Interviewer: What surface does this nanobody cover on its target, an actinomycete PqqD family chaperone of lasso peptide biosynthesis?

Designer: A largely hydrophobic patch between helices, bordered by a strand, loops and some charged residues. All structures here are computed, and outcomes reflect predictions rather than measured affinities.

Interviewer: The target sequence is: MSYRLNPRVCATDTDTGMVLLDKRSGRYFELNAAGRLVLRILLDGRGPRQAAQALVAGTSVPAADADRDVVAFLDTLRSRGLVIQP

The starting nanobody is: QVQLVESGGGLVQAGGSLRLSCAASGRTFLIVRVGWFRQAPGKERDIVAAIRIGDGSTYYADSVKGRFTISRDNAKNTVYLQMNSLKPEDTAVYYCNAELRSVFFPDRKYSWGQGTQVTVSS

Predicted complex (target, then binder):
């Protein structure tokens, strides 16, 4: 299954990560560099396991926690209406 | 949330040694820096030593340089303070403090342990 940005959300890269604008509410939601990395992998159609592997390779996140951390990240983005599964 | 548990305090004679441990549990944030602080009765809490988890760089207060060594064991999620050549003026409650970063968001937080008493008798 693949994930998409909610159509009402705009994503903009920043020097330190990414900003997601919810056009409906006008609220901004910031991601750091690790959040940008994982979100890009998921939006590219790769799975949470592949995102967790990249997280471990690119950051200091322990391998034992990475799958859980990616799932929690997705849950947060979905609960805020930023990411959907078609 | 990260929980910090200090251990290794106690009563020791001047010139003796103790090793303090700060064990971290909980996994909602990354630990990026751990510091040891101490507070003697009637005094402010002062930094003693710190270690950055990413690159291992260390800091020591002048009063403890050459006597105390901070180190880490990432496999055990534990930071140590080796205290040698202890003096009565080192008597204090010792606290560990962790600077925390969210894994995916720019949030920063700090967590403190409950403290462990170190008493150095003359």

Numbering is sequential along each chain, not by an antibody scheme. Each mutant is compared with the incumbent, the best design so far.

We begin with Arg27Thr and Phe104Val. Arg27, in CDR1, lies near the target's like-charged Arg68. Phe104, in CDR3, bonds backbone to backbone with target Asn32 and nestles among target Ala34, Gly35, Val38, Leu55, Asp69, Val70 and Phe73.

Designer: Predicted affinity decreases sharply. No reliable pose emerges, but valine is probably too small for that pocket.

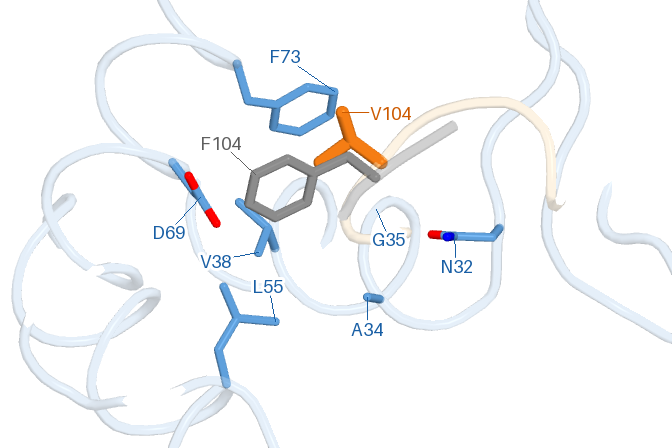
Phe104Val near target Asn32, Leu55 and Phe73, with old side chains gray, new ones orange and target residues blue. These views use one predicted model apiece and draw its polar contacts as dashes; the description keeps to bonds found in a majority of the models.

Interviewer: And Phe104Val with Ser102His and Val103Trp? Both neighbors make backbone hydrogen bonds to target Asn32, and Val103 rests against target Leu55 and Val61.

Designer: The calculation strongly disfavors it and leaves the placement uncertain. Besides the underfilled pocket, tryptophan may crowd valine's spot.

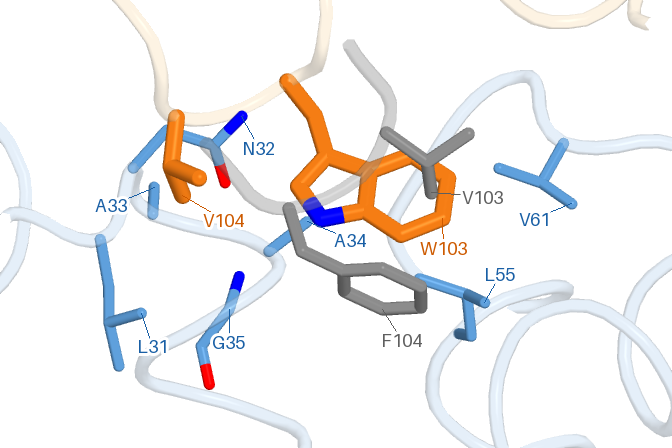
Phe104Val and Val103Trp, overlaid on the earlier pose, near target Asn32, Leu55 and Val61.

Interviewer: What about Arg52Asn and Ser102Arg? Arg52, in CDR2, has no steady contact, while Ser102 has that backbone bond.

Designer: Predicted affinity is essentially unchanged, so the incumbent stays. Asn52 makes no steady contact either, and Arg102 keeps the bond to target Asn32, which needs no particular side chain.

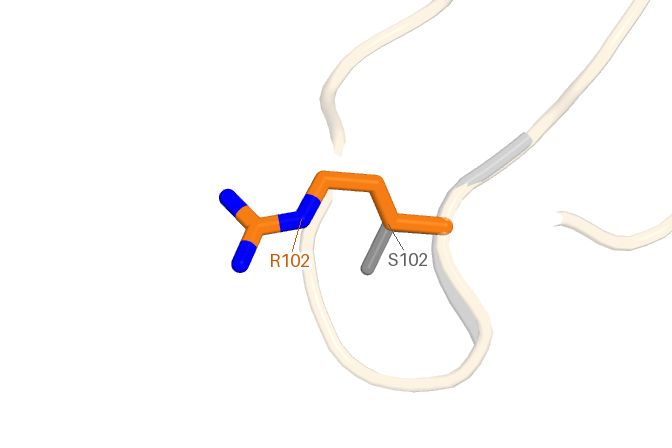
Ser102Arg, with no target residue close enough to draw.

Interviewer: Suppose Ser102Tyr joins Val103Lys, replacing the valine beside target Leu55 and Val61?

Designer: The modelled interaction gets weaker. The new contacts can't be trusted, though a charged lysine seems ill suited to those greasy neighbors.

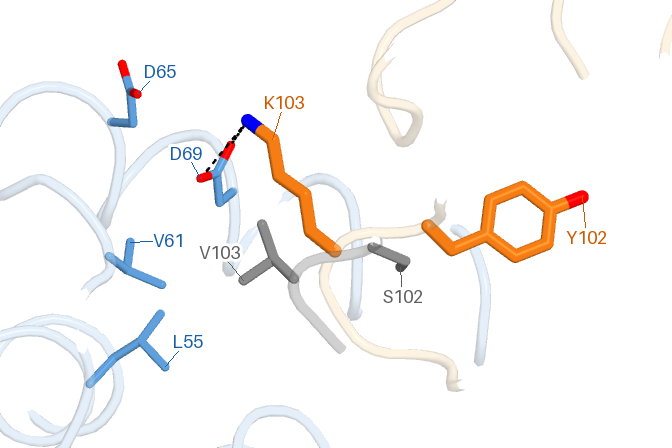
Val103Lys and Ser102Tyr near target Leu55, Val61 and Asp69.

Interviewer: Then come Val103Ile, Phe104Leu and Pro106Val, covering the valine's patch, the pocket and a proline lying against target Glu30 and Leu31.

Designer: That is expected to hurt, and the pose is unresolved. All three remain hydrophobic, so shape may matter: leucine lacks the flat ring, and valine lacks proline's backbone restraint.

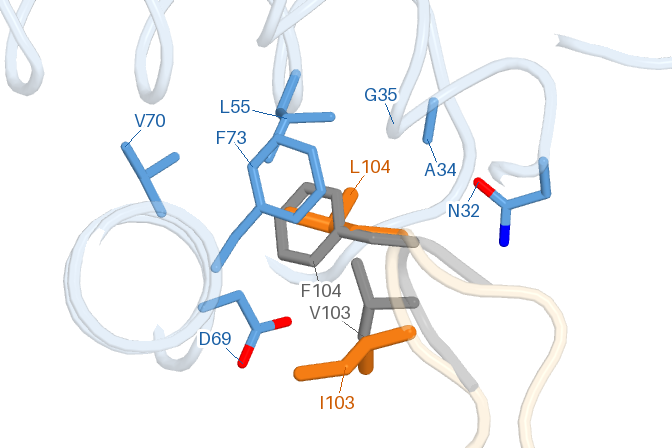
Phe104Leu and Val103Ile near target Leu55, Val70 and Phe73.

Interviewer: How about Arg27Ser and Phe105Leu? Arg27 neighbors target Arg68; Phe105 touches target Leu31, Phe73 and Thr76, with a backbone bond to Asn32.

Designer: Predicted affinity decreases, with no dependable pose. Leucine may cover less of that surface, although losing the arginine could also matter.

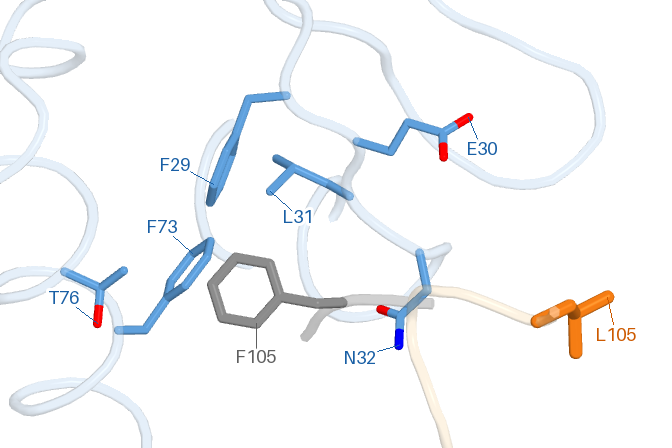
Phe105Leu, overlaid on the earlier pose, near target Leu31, Phe73 and Thr76.

Interviewer: What if Arg27Gly accompanies Phe104Tyr and Phe105Asn, changing that arginine and both rings that touch target Phe73?

Designer: The modelled interaction gets much weaker, and the binder's position is unclear. Tyrosine might bury a hydroxyl without a partner, while asparagine offers little hydrophobic surface.

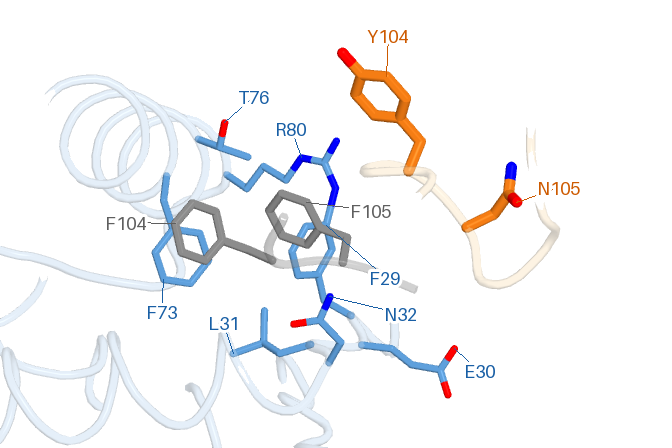
Phe104Tyr and Phe105Asn, overlaid on the earlier pose, near target Leu31, Asn32 and Phe73.

Interviewer: And Phe104Leu in the pocket, with Phe105Tyr at the position beside target Leu31?

Designer: This mutant is disfavored by the calculation. Without a credible pose, I can't separate the smaller pocket residue from the added hydroxyl.

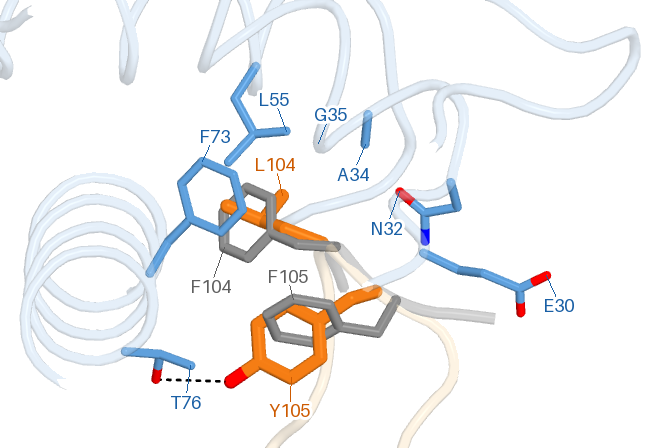
Phe104Leu and Phe105Tyr near target Leu55, Phe73 and Thr76.

Interviewer: Take Phe104Val with Phe105Leu, making both those positions aliphatic.

Designer: It is expected to hurt badly, and no pose is convincing. Every Val104 mutant has suffered a large predicted loss, suggesting the pocket needs bulk, though that edit never comes alone.

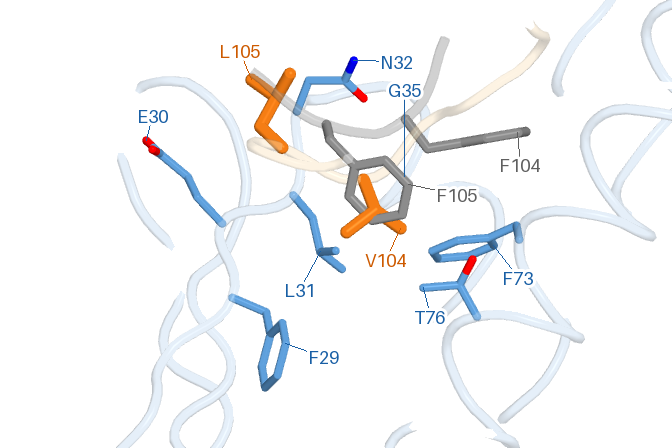
Phe104Val and Phe105Leu near target Leu31, Gly35 and Phe73.

Interviewer: Now Leu30Asn and Val103Ile. Leu30, in CDR1, touches target Val61, and Val103 touches both that residue and target Leu55.

Designer: Predicted affinity increases greatly, making this the incumbent. Asn30 has no steady contact, but binder Phe29 now meets target Val61 and Pro62. Ile103 keeps its backbone bond and target Val61, trading Leu55 for Asp69, while Phe104 loses target Ala34 and Val70. CDR1 may sit better, but neither edit can take sole credit.

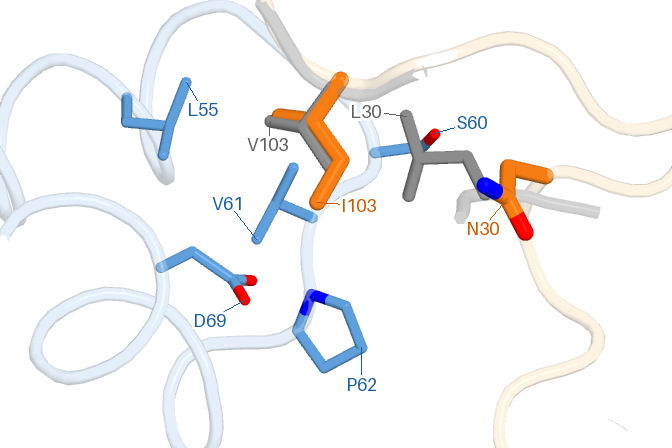
Val103Ile and Leu30Asn near target Leu55, Val61, Pro62 and Asp69.

Interviewer: From there, Glu99Ile, Ile103Val and Arg108Lys? Of these, only Ile103 steadily touches the target, at Asn32, Val61 and Asp69.

Designer: The modelled interaction weakens. Val103 returns to target Leu55 and Phe104 regains target Ala34, but Arg27 loses a contact with target Asp65. Ile99 and Lys108 make no steady contacts, so any effect of theirs is probably indirect.

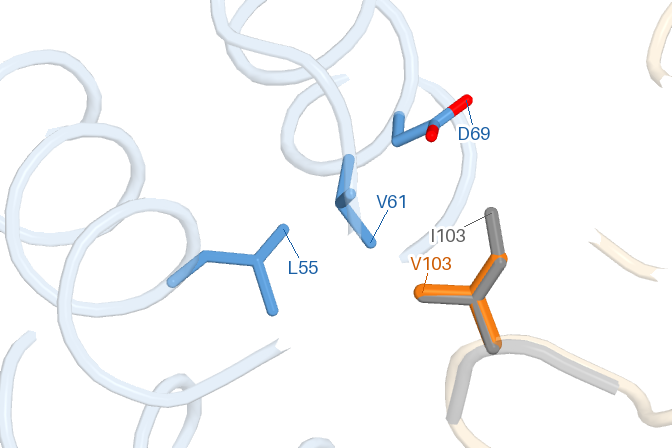
Ile103Val near target Leu55, Val61 and Asp69.

Interviewer: What of Phe29Tyr and Tyr110Glu? Binder Phe29 lies against target Val61 and Pro62; Tyr110 has no steady partner.

Designer: The calculation disfavors the pair. Tyr29 keeps those contacts, reaches target Asp65 and hydrogen-bonds to target Asp69, and Arg101 bonds to target Ser60. Glu110 stays out of contact, and Arg27 again leaves target Asp65. Extra hydrogen bonds evidently don't guarantee a predicted gain.

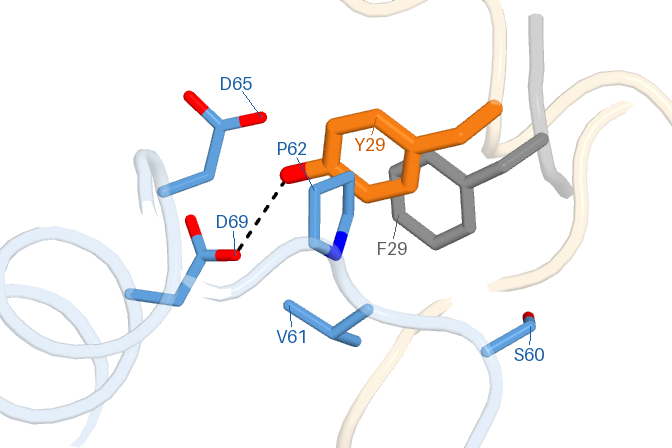
Phe29Tyr near target Val61, Pro62, Asp65 and Asp69.

Interviewer: And Phe29Tyr with Ser102Arg and Ile103Val? That changes the ring on target Val61 and Pro62, plus two residues bonded to target Asn32.

Designer: The modelled interaction gets stronger, and all three carry forward. Tyr29 touches target Pro62 and hydrogen-bonds to Asp65. Both backbone bonds persist, Val103 meets target Leu55, and Phe104 recovers target Val70. Each edit has appeared before without a gain, so context probably matters.

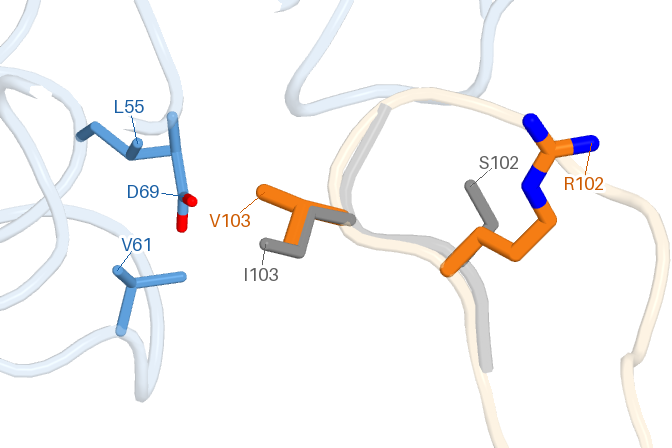
Ile103Val and Ser102Arg near target Leu55, Val61 and Asp69.

Interviewer: What about Arg52Asn and Arg108Lys, where neither arginine steadily touches the target?

Designer: The calculation is indifferent, and the incumbent stands. The replacements also lack steady contacts, which likely explains it.

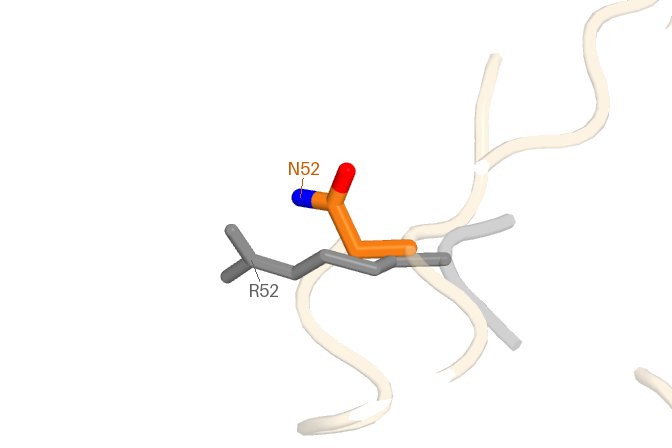
Arg52Asn, with no target residue near enough to show.

Interviewer: And Gly54Ala, Arg108Lys and Tyr110Glu, also at positions without steady contacts?

Designer: Predicted affinity holds level, so none is kept. All remain off the interface. Glu110 appears tolerable here, making it hard to blame alone for the earlier loss.

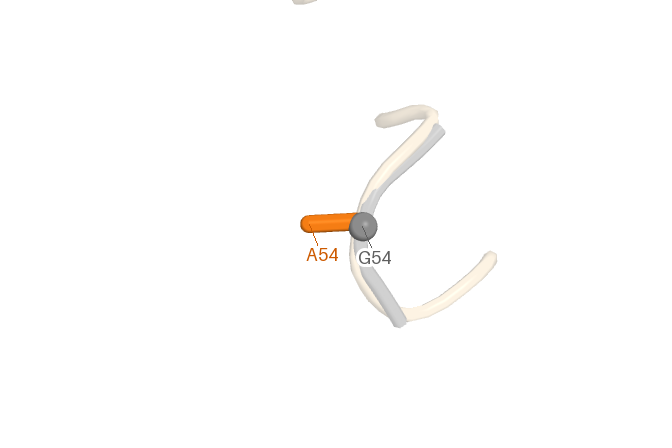
Gly54Ala, with no target residue within drawing range.

Interviewer: Consider Asn30Leu with Arg52Asn. Neither existing residue has a steady target partner.

Designer: The calculation favors this mutant, which becomes the incumbent. Neither replacement makes steady contact, yet Arg27 gains a salt bridge with target Asp65. Leu30 might reposition CDR1, since Asn52 accompanied no change before, but that is inference.

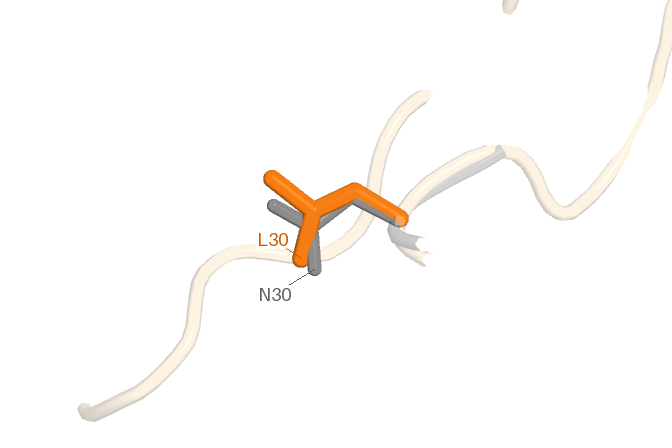
Asn30Leu, with no target residue close enough to appear.

Interviewer: How do Phe104Leu and Phe105Glu fare? Phe104 fills the pocket, and Phe105 lies on target Leu31 and Phe73.

Designer: Predicted affinity decreases steeply, leaving no trustworthy pose. The loss is larger than with earlier Leu104 mutants, perhaps because glutamate brings charge to a hydrophobic surface.

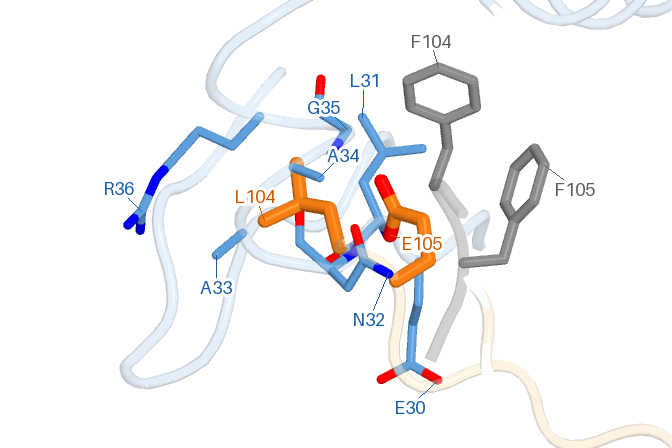
Phe104Leu and Phe105Glu, overlaid on the earlier pose, near target Leu31, Asn32 and Gly35.

Interviewer: And Tyr29Trp, Arg101Leu and Arg102Glu? Tyr29 touches target Val61 and Pro62 and hydrogen-bonds to Asp65. Arg101 bonds to target Ser60, and Arg102's backbone to target Asn32.

Designer: They are expected to hurt greatly. Trp29 still touches target Pro62 and Asp65 but loses Val61 and the hydrogen bond. Leu101 has no steady contact, while Glu102 keeps the backbone bond. Arg27 loses its salt bridge, and Val103 leaves target Leu55. Lost polar bonds and a more negative loop near target aspartates could both contribute.

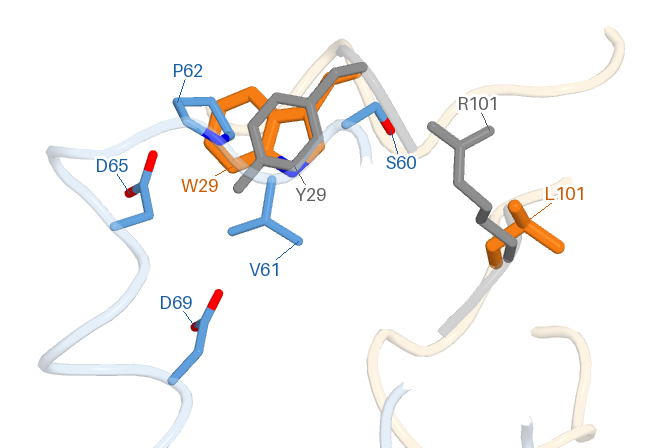
Tyr29Trp and Arg101Leu near target Ser60, Pro62 and Asp65.

Interviewer: Which design comes out best overall?

Designer: The incumbent from Asn30Leu and Arg52Asn. It differs from the start by Phe29Tyr, Arg52Asn and Ser102Arg, has a confidently modelled interface, and is predicted to bind far more strongly.

Its sequence is: QVQLVESGGGLVQAGGSLRLSCAASGRTYLIVRVGWFRQAPGKERDIVAAINIGDGSTYYADSVKGRFTISRDNAKNTVYLQMNSLKPEDTAVYYCNAELRRVFFPDRKYSWGQGTQVTVSS

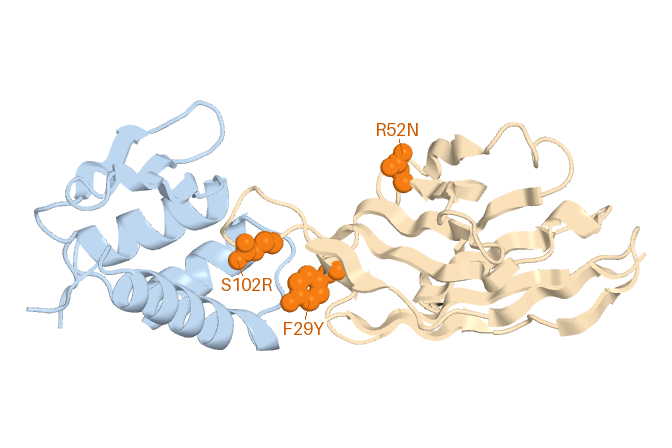
The final complex, with the target pale blue, the binder pale orange and side chains that differ from the start as orange spheres.

Interviewer: So what does this target want?

Designer: The predictions favor a CDR3 whose backbone, from 102 to 105, bonds to target Asn32. They favor phenylalanine at 104 in the helical pocket and at 105 against target Leu31 and Phe73, with Pro106 alongside. Position 103 suits valine or isoleucine, depending on context, and 102 accepts serine or arginine.

At the rim, the favored design has Tyr29 hydrogen-bonding to target Asp65, Arg101 bonding to target Ser60, and Arg27 forming salt bridges with target Asp65 and Asp69 despite nearby Arg68.

Although edits always came in groups, the predictions argue against shrinking either CDR3 phenylalanine or making it polar, placing a charge or a large ring at 103, and stripping out the rim's polar bonds.